# Designing a nanobody against archaeal ribosomal protein uL14

Target, the archaeal large ribosomal subunit protein uL14: MGTRRKLGRKRIVKPRTSYGVSNGSRLFITDNSGAKIAKIINVDHTKTRQRRLPKATVGDVVTVTIKKGKPELRGNILKAVVVRQRRIFRRIDGTRLCFEDNAGVIITPEGDPKGTEIRGPIAREAAEMFPRLASISSLIV

Starting nanobody, numbered sequentially along its chain: QLQLVESGGGLVQAGGSMRLSCAASRNDPNYQFGWHRQAPGKQRELVAKIIEGVILQADSVKGRFTISRDNTKNTVYLQMNSLKVEDTAVYYCAAFNLRTYDQYWGQGTQVTVSS

Predicted complex (target, then binder):
């Protein structure tokens, strides 16, 4: 009796060891949107075959609540892109790097930055996924 | 210029149930909708919010109140069960635009829970 899987699909979803944030994680908001600190409540690209907590890395979109910032933003649910993470991640060329904090940039539902300026560096992965973030960034690493 | 019209409020006995409705004048995916309430002499407080199936709600109503949205009718509902006298308040429908950050409020509907 065969318990061997006979599936037509070849894609094996492996855990991403570079995940740096998850539901409950806080992000410093590093733009001038008016938000300062956000808390992740959902990861928008949750992998459907994983039963573990949703996790995100640089370049991923997350749904957040605003914990500090302008009064009109606090308590509201917004979208953000993770642009920095503390946890070490790998690139295809074998480079390993990390940032000093976990940070995000507020975006509209269409993926455009809400602010006009990003303070500090953003990961290349985020800039590649969201070219509009690259255009308002002074440093892409 | 979003218009929000609440309905369904009124008088109800403690332990009873009531459903509030909020009709929005536009079907715009950029709006997150929610319910707030303001009891006499207290500040307005969040009851529940919903966007794309993600729900945020106050601990004081957890397990008793359910927020839902019918996108085909452009209407947001608040189902309130096991009502308590302390739930007596004016309930406001609210909408927040994710693109413009504009905040809109309905006129409010009174919910009175008698013992």
């Amino acid at each position: 009796m065969g318990t061997r899987r006979k599936l037509g699909r070849k894609r094996i979803v492996k855990p991403r060891t570079s995940y740096g944030v998850s539901n409950g994680s806080r992000l410093f908001i590093t733009d001038n949107s008016g938000a300062k600190i956000a808390k992740i409540i959902n990861v928008d690209h949750t992998k459907t075959r994983q039963r573990r907590l949703p996790k995100a890395t640089v370049g991923d979109v997350v749904t957040v609540t605003i914990k500090k910032g302008k009064p009109e933003l606090r308590g509201n649910i917004l979208k953000a892109v993770v642009v920095r993470q503390r946890r070490i991640f790998r690139r295809i060329d074998g480079t390993r790097l990390c940032f000093e904090d976990n940070a995000g940039v507020i975006i509209t539902p269409e993926g455009d930055p809400k602010g006009t300026e990003i303070r500090g560096p953003i990961a290349r992965e985020a800039a590649e996924m969201f070219p509009r973030l690259a255009s308002i960034s002074s440093l892409i690493v | 210029q979003l218009q929000l019209v609440e309905s369904g409020g009124g008088l109800v006995q403690a332990g009873g149930s009531m459903r509030l409705s909020c009709a929005a004048s536009r079907n715009d995916p950029n709006y997150q909708f929610g319910w707030h309430r303001q009891a006499p002499g207290k500040q307005r407080e969040l009851v529940a919010k919903i966007i794309e199936g993600v729900i945020l709600q106050a601990d004081s109503v957890k397990g008793r109140f359910t927020i839902s949205r019918d996108n085909t009718k452009n209407t947001v509902y608040l189902q309130m069960n096991s009502l308590k006298v302390e739930d007596t308040a004016v309930y406001y429908c609210a909408a927040f635009n994710l693109r413009t950050y504009d905040q809109y409020w309905g006129q409010g509907t009174q919910v009175t829970v008698s013992s």

All structures here are computed, so every effect on binding is a prediction, not a measurement.

## The CDR3 loop

The nanobody's Leu98 rests against target Leu78 and Pro109, and its Tyr101 against target Leu73, Leu78 and Lys114. What follows from Leu98 to Arg with Tyr101 to Arg?

Predicted binding is greatly reduced, and the starting design remains the current lead. The mutant has no reliable pose, probably because positive charges suit neither the leucine patch nor the lysine beside it.

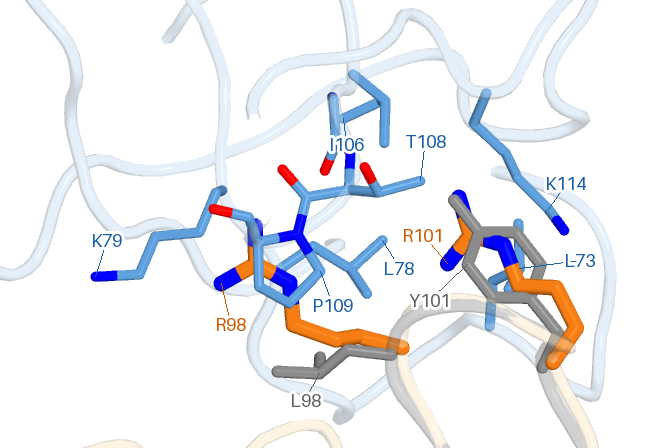
Leu98 to Arg and Tyr101 to Arg, overlaid on the earlier pose, with old side chains gray, new ones orange, and target residues including Leu73, Leu78 and Pro109 blue. Only one of the repeated predictions is pictured each time, with dashes for its possible hydrogen bonds; the discussion ignores those that don't recur across predictions.

Binder Arg99 forms a salt bridge with target Glu110, and its backbone hydrogen-bonds to Lys114. Binder Leu56 grazes target Thr65, Gly75 and Ile77. How does a mutant with Leu56 to Ile, Arg99 to Leu and Tyr101 to Pro fare?

It comes out far behind in the prediction and cannot be placed with confidence. Leucine cannot form the salt bridge, while proline removes the aromatic ring and may distort the loop.

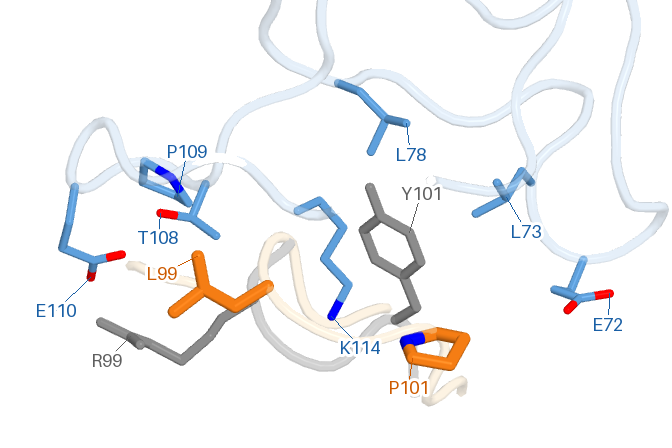
Arg99 to Leu and Tyr101 to Pro, overlaid on the earlier pose near target Leu73, Glu110 and Lys114.

Binder Asn30 lightly brushes target Pro109 and Glu110. What if Asn30 to Ser accompanies Arg99 to Asp and Tyr101 to Gln?

The modelled interaction gets much weaker, leaving the pose uncertain. Aspartate may repel target Glu110, and glutamine probably covers the target's leucines less well than a ring.

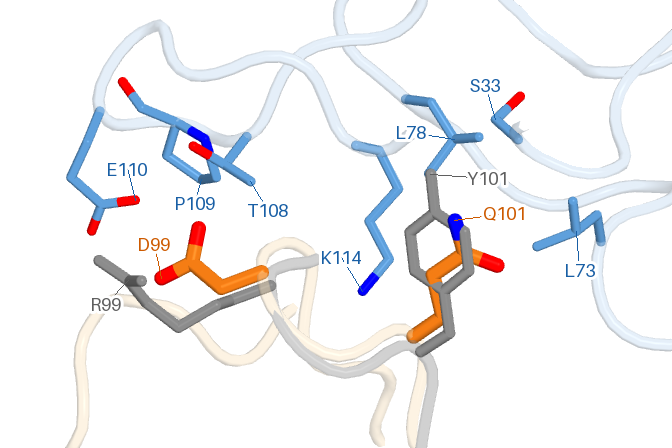
Arg99 to Asp and Tyr101 to Gln, overlaid on the earlier pose near target Leu78, Glu110 and Lys114.

## Around the target strand from Gly75 to Lys79

In CDR1, Gln32 lies against target Ile77 and hydrogen-bonds to its backbone. What is the effect of Gln32 to His with Leu56 to Phe?

The pair is predicted to diminish binding sharply. No dependable pose emerges, but histidine may miss the backbone bond, or phenylalanine may crowd the strand.

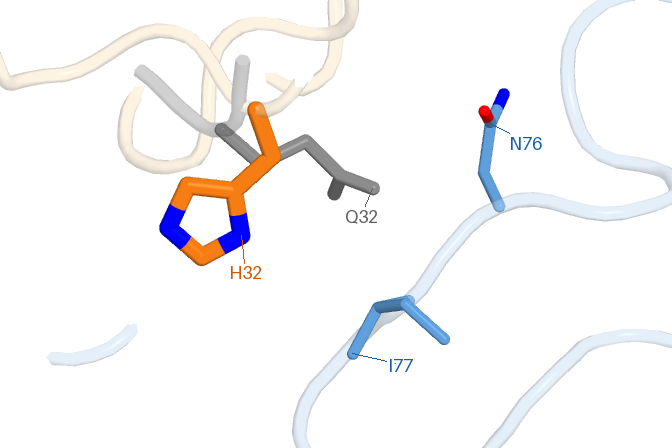
Gln32 to His beside target Asn76 and Ile77.

Binder Phe96 sits against target Asn76 and Leu78. What happens with Leu56 to Gly, Phe96 to Gln and Tyr101 to Leu?

Predicted binding is heavily reduced, with no trustworthy placement. Removing both aromatic rings likely strips much of the cover from the target's hydrophobic patch.

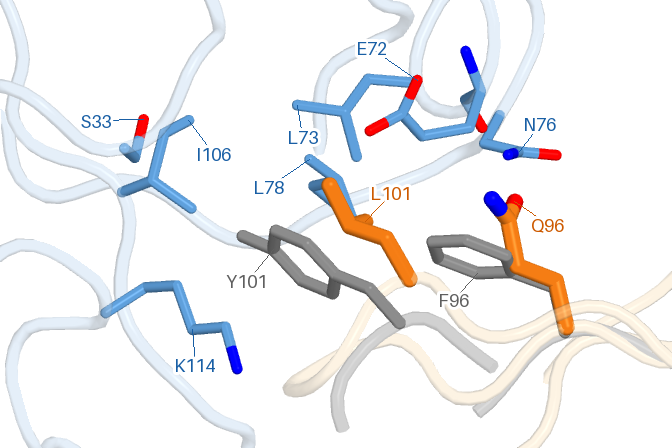
Phe96 to Gln and Tyr101 to Leu, overlaid on the earlier pose near target Leu73, Asn76 and Leu78.

Binder Gln103 only skims target Asn76. What does Gln103 to His do alone?

The mutant comes out behind in the prediction. Its pose is uncertain, and so faint an original contact does not explain the loss.

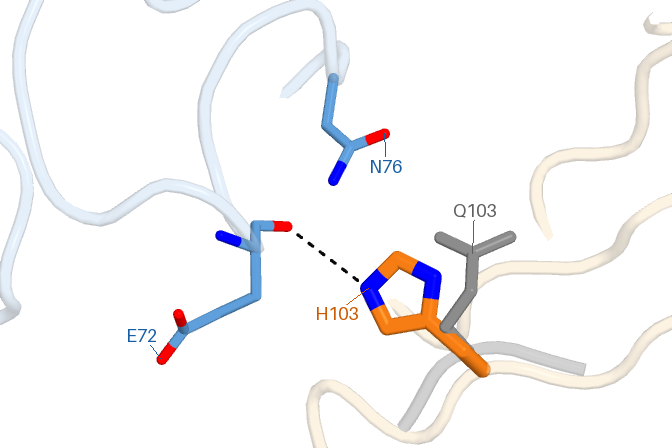
Gln103 to His near target Glu72 and Asn76.

Binder Thr100 just reaches target Lys114. How do Leu56 to Ile, Phe96 to Ile and Thr100 to Asp affect the complex?

The modelled interaction gets far weaker, without a reliable pose. Isoleucine may not fill the space of the Phe96 ring, although the other substitutions could also contribute.

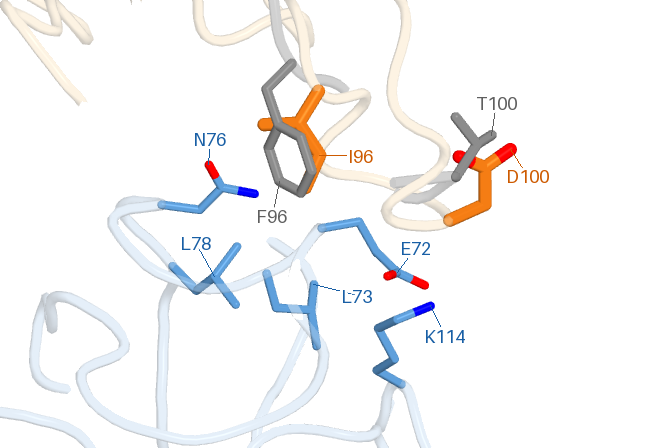
Phe96 to Ile and Thr100 to Asp near target Asn76, Leu78 and Lys114.

In CDR2, Ile51 leans on target Ile77, while Asn97 in CDR3 has no lasting target contact. What comes of Ile51 to Tyr, Asn97 to Asp and Gln103 to His?

Predicted binding is improved, and this mutant becomes the current lead. Tyr51 spans target Ile77 and Lys79, His103 meets target Glu72, and Leu56 settles against target Thr65. The ring's longer reach is a plausible cause, since His103 alone was unfavorable, but the substitutions may act together.

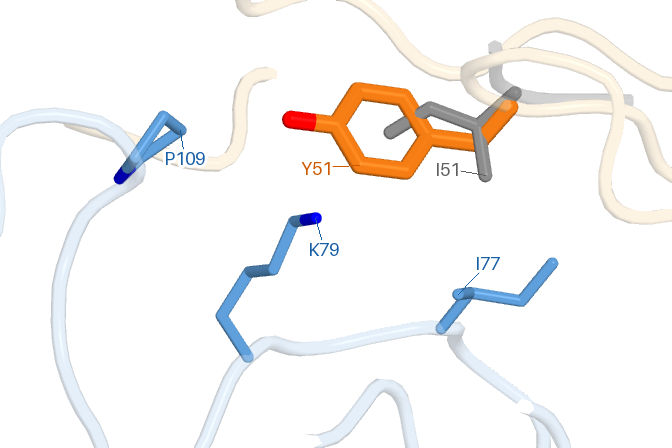
Ile51 to Tyr beside target Ile77, Lys79 and Pro109.

With binder Tyr51 and Phe96 both lying on the target strand, what do Tyr51 to His and Phe96 to Arg do?

They are predicted to diminish binding greatly, and the mutant finds no convincing pose. Arginine probably puts charge against target Leu78, while histidine offers less packing surface than tyrosine.

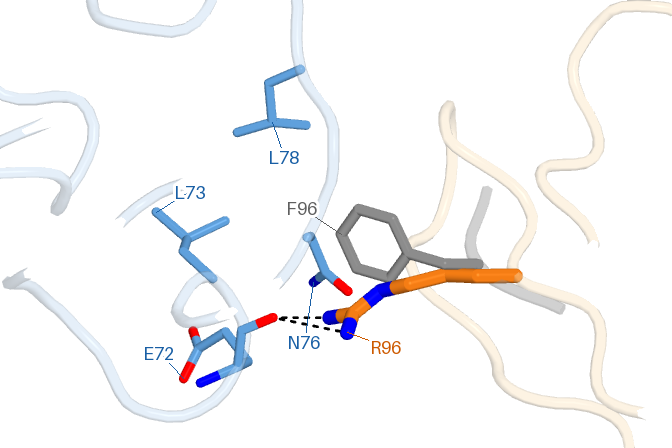
Phe96 to Arg near target Leu73, Asn76 and Leu78.

## The flanking helix and loops

In the current lead, Tyr101 contacts target Leu73 and Lys114, and His103 contacts target Glu72. How does Tyr101 to Phe with His103 to Phe compare?

Predicted binding is essentially unchanged, and neither substitution is kept. Phe101 covers target Leu73, Leu78 and Lys114, while Phe103 merely grazes target Glu72 and Asn76. The ring at 101 seems to matter more than its hydroxyl, though opposing effects could cancel.

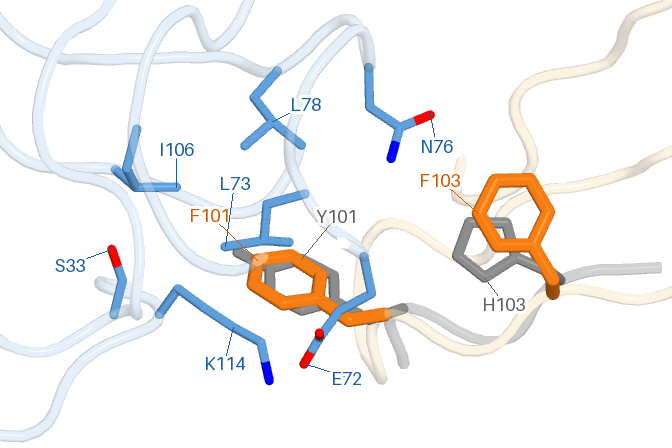
Tyr101 to Phe and His103 to Phe near target Glu72, Leu73, Leu78 and Lys114.

Binder Pro29 makes no consistent contact, and Arg99 still pairs with target Glu110. What results from Pro29 to Arg with Arg99 to Asn?

The modelled interaction gets stronger, and both substitutions enter the current lead. Arg29 lies against target Pro109 and hydrogen-bonds to its backbone. Asn99 gives up the salt bridge but keeps the backbone bond to target Lys114. Binder Gln32 also gains contact with target Asn76, and binder Lys49 regains a hydrogen bond to the backbone of target Gly75. Together these gains may outweigh the lost bridge.

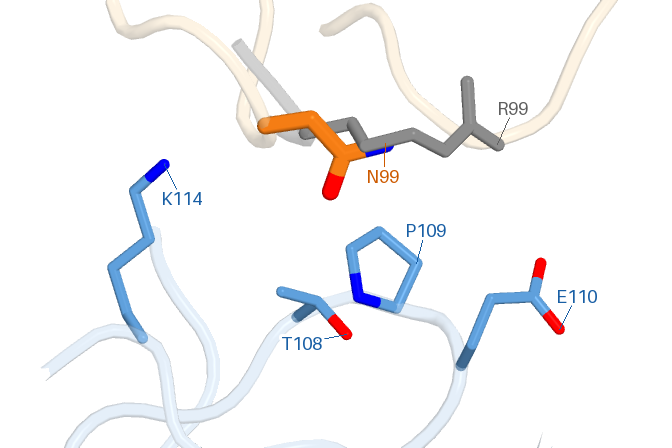
Arg99 to Asn near target Thr108, Glu110 and Lys114.

## CDR2 and the neighboring binder loops

Binder Gly53 has no persistent contact with the target. What does Gly53 to Ser change?

It is predicted to boost binding and is carried forward. Ser53 makes no lasting contact either, while binder Gln32 loses its packing against target Asn76, as does binder Val54 against target Thr63. The contacts do not explain the gain; serine may simply stiffen the loop.

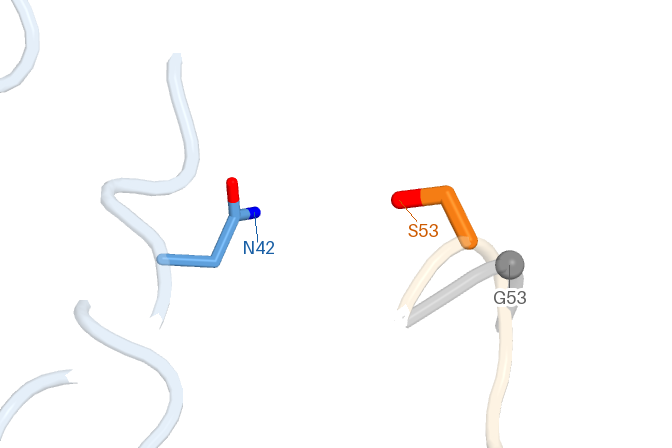
Gly53 to Ser near target Asn42.

Binder Val54 rests on target Ile41 and Asn42, and Gln32 still bonds to the backbone of target Ile77. Where do Gln32 to Met and Val54 to Asn leave the design?

It comes out far behind in the prediction, and the pose shifts. Met32 touches target Ile77 without the hydrogen bond, and Asn54 loses steady contact. Binder Lys49 switches its bond from the backbone of target Gly75 to that of Arg74, and Tyr51 leaves target Lys79. Added packing by binder Leu98 and Tyr101 does not compensate, which suggests that the lost contacts help align the nanobody.

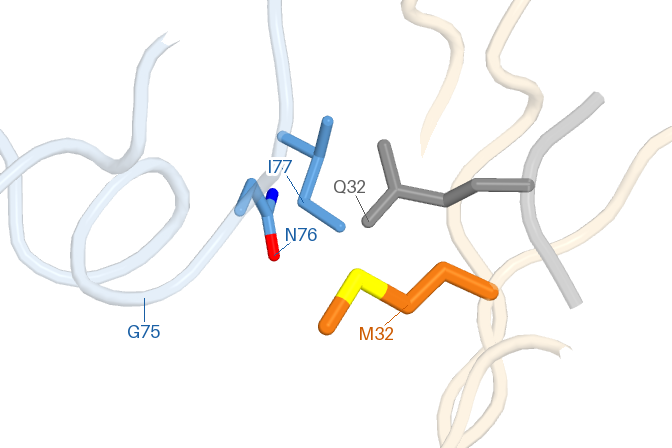
Gln32 to Met beside target Gly75, Asn76 and Ile77.

Binder Asn30 brushes target Pro109 and Glu110, while Leu98 and Tyr101 cover the target's leucine patch. What about Asn30 to Val, Leu98 to Met and Tyr101 to Gln?

Predicted binding is reduced. Met98 and Gln101 keep their predecessors' partners and Val30 grazes only target Glu110, but binder Phe96 loses contact with target Leu78. The flexible replacements may support the hydrophobic cluster less well.

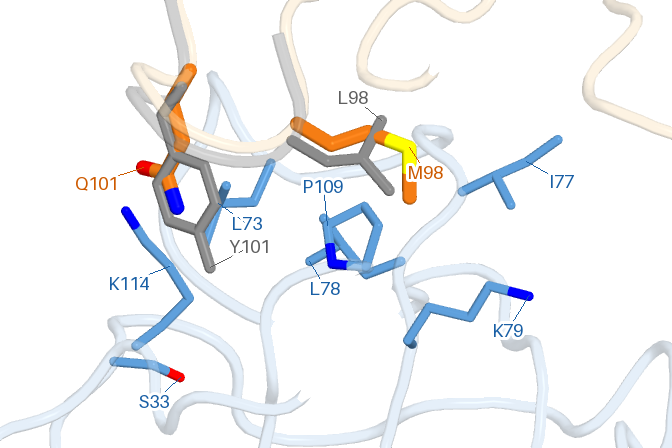
Leu98 to Met and Tyr101 to Gln near target Leu73, Leu78, Pro109 and Lys114.

Binder Asn99 now touches target Thr108 as well as bonding to Lys114, Gln32 holds target Ile77, and Ser53 has no regular partner. How do Gln32 to Leu, Ser53 to Leu and Asn99 to Asp turn out?

The modelled interaction gets much weaker, and the placement is unreliable. Leucine cannot make glutamine's side-chain hydrogen bond, and aspartate may be repelled by target Glu110.

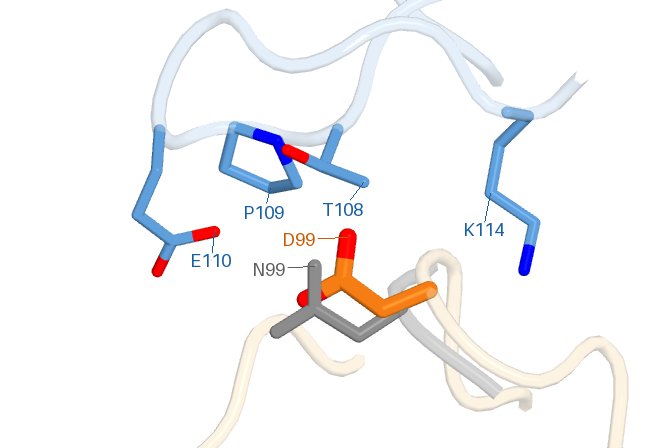
Asn99 to Asp, overlaid on the earlier pose near target Thr108, Glu110 and Lys114.

## The whole interface

The best design comes out far ahead of the start in the prediction, with a confidently modelled interface. It carries Pro29 to Arg, Ile51 to Tyr, Gly53 to Ser, Asn97 to Asp, Arg99 to Asn and Gln103 to His.

Its sequence: QLQLVESGGGLVQAGGSMRLSCAASRNDRNYQFGWHRQAPGKQRELVAKIYESVILQADSVKGRFTISRDNTKNTVYLQMNSLKVEDTAVYYCAAFDLNTYDHYWGQGTQVTVSS

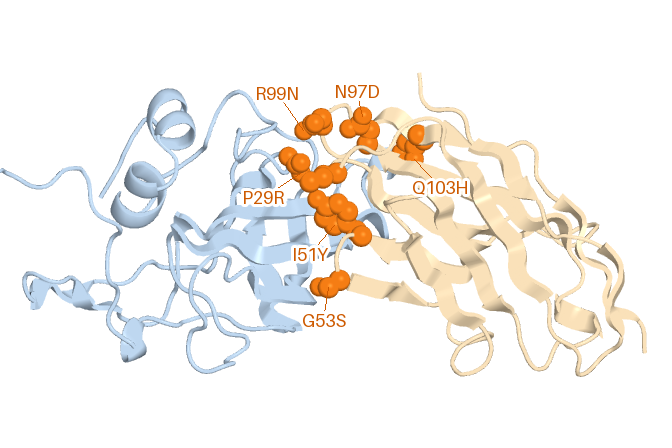
The final complex, with the target pale blue, the binder pale orange and side chains that differ from the start as orange spheres.

The predictions favor a binder that grips the target strand from Gly75 to Lys79 with both hydrogen bonds and hydrophobic packing. Binder Gln32 bonds to the backbone of target Ile77, and Lys49 to target Asn76 and the Gly75 backbone. Binder Tyr51 and Leu56 cover target Ile77, and Val54 rests on target Ile41 and Asn42. Binder Glu52 pairs with target Lys79, despite the target's like-charged Asp44 nearby.

In CDR3, they favor Phe96, Leu98 and an aromatic ring at 101, either Tyr or Phe, over the patch around target Leu73 and Leu78. Binder position 99 bonds through its backbone and can be neutral, at least alongside Arg29, although Arg29's own contacts do not persist in the final model. His103 bonds to the backbone of target Glu72 but is favored only in combination, and serine is preferred to glycine at binder position 53.

The predictions disfavor replacing binder Gln32, putting arginine on the leucine patch, removing the rings at 96 or 101, and placing aspartate at 99 near target Glu110. Each warning rests on mutants with several substitutions, so it reflects a recurring pattern rather than an isolated effect.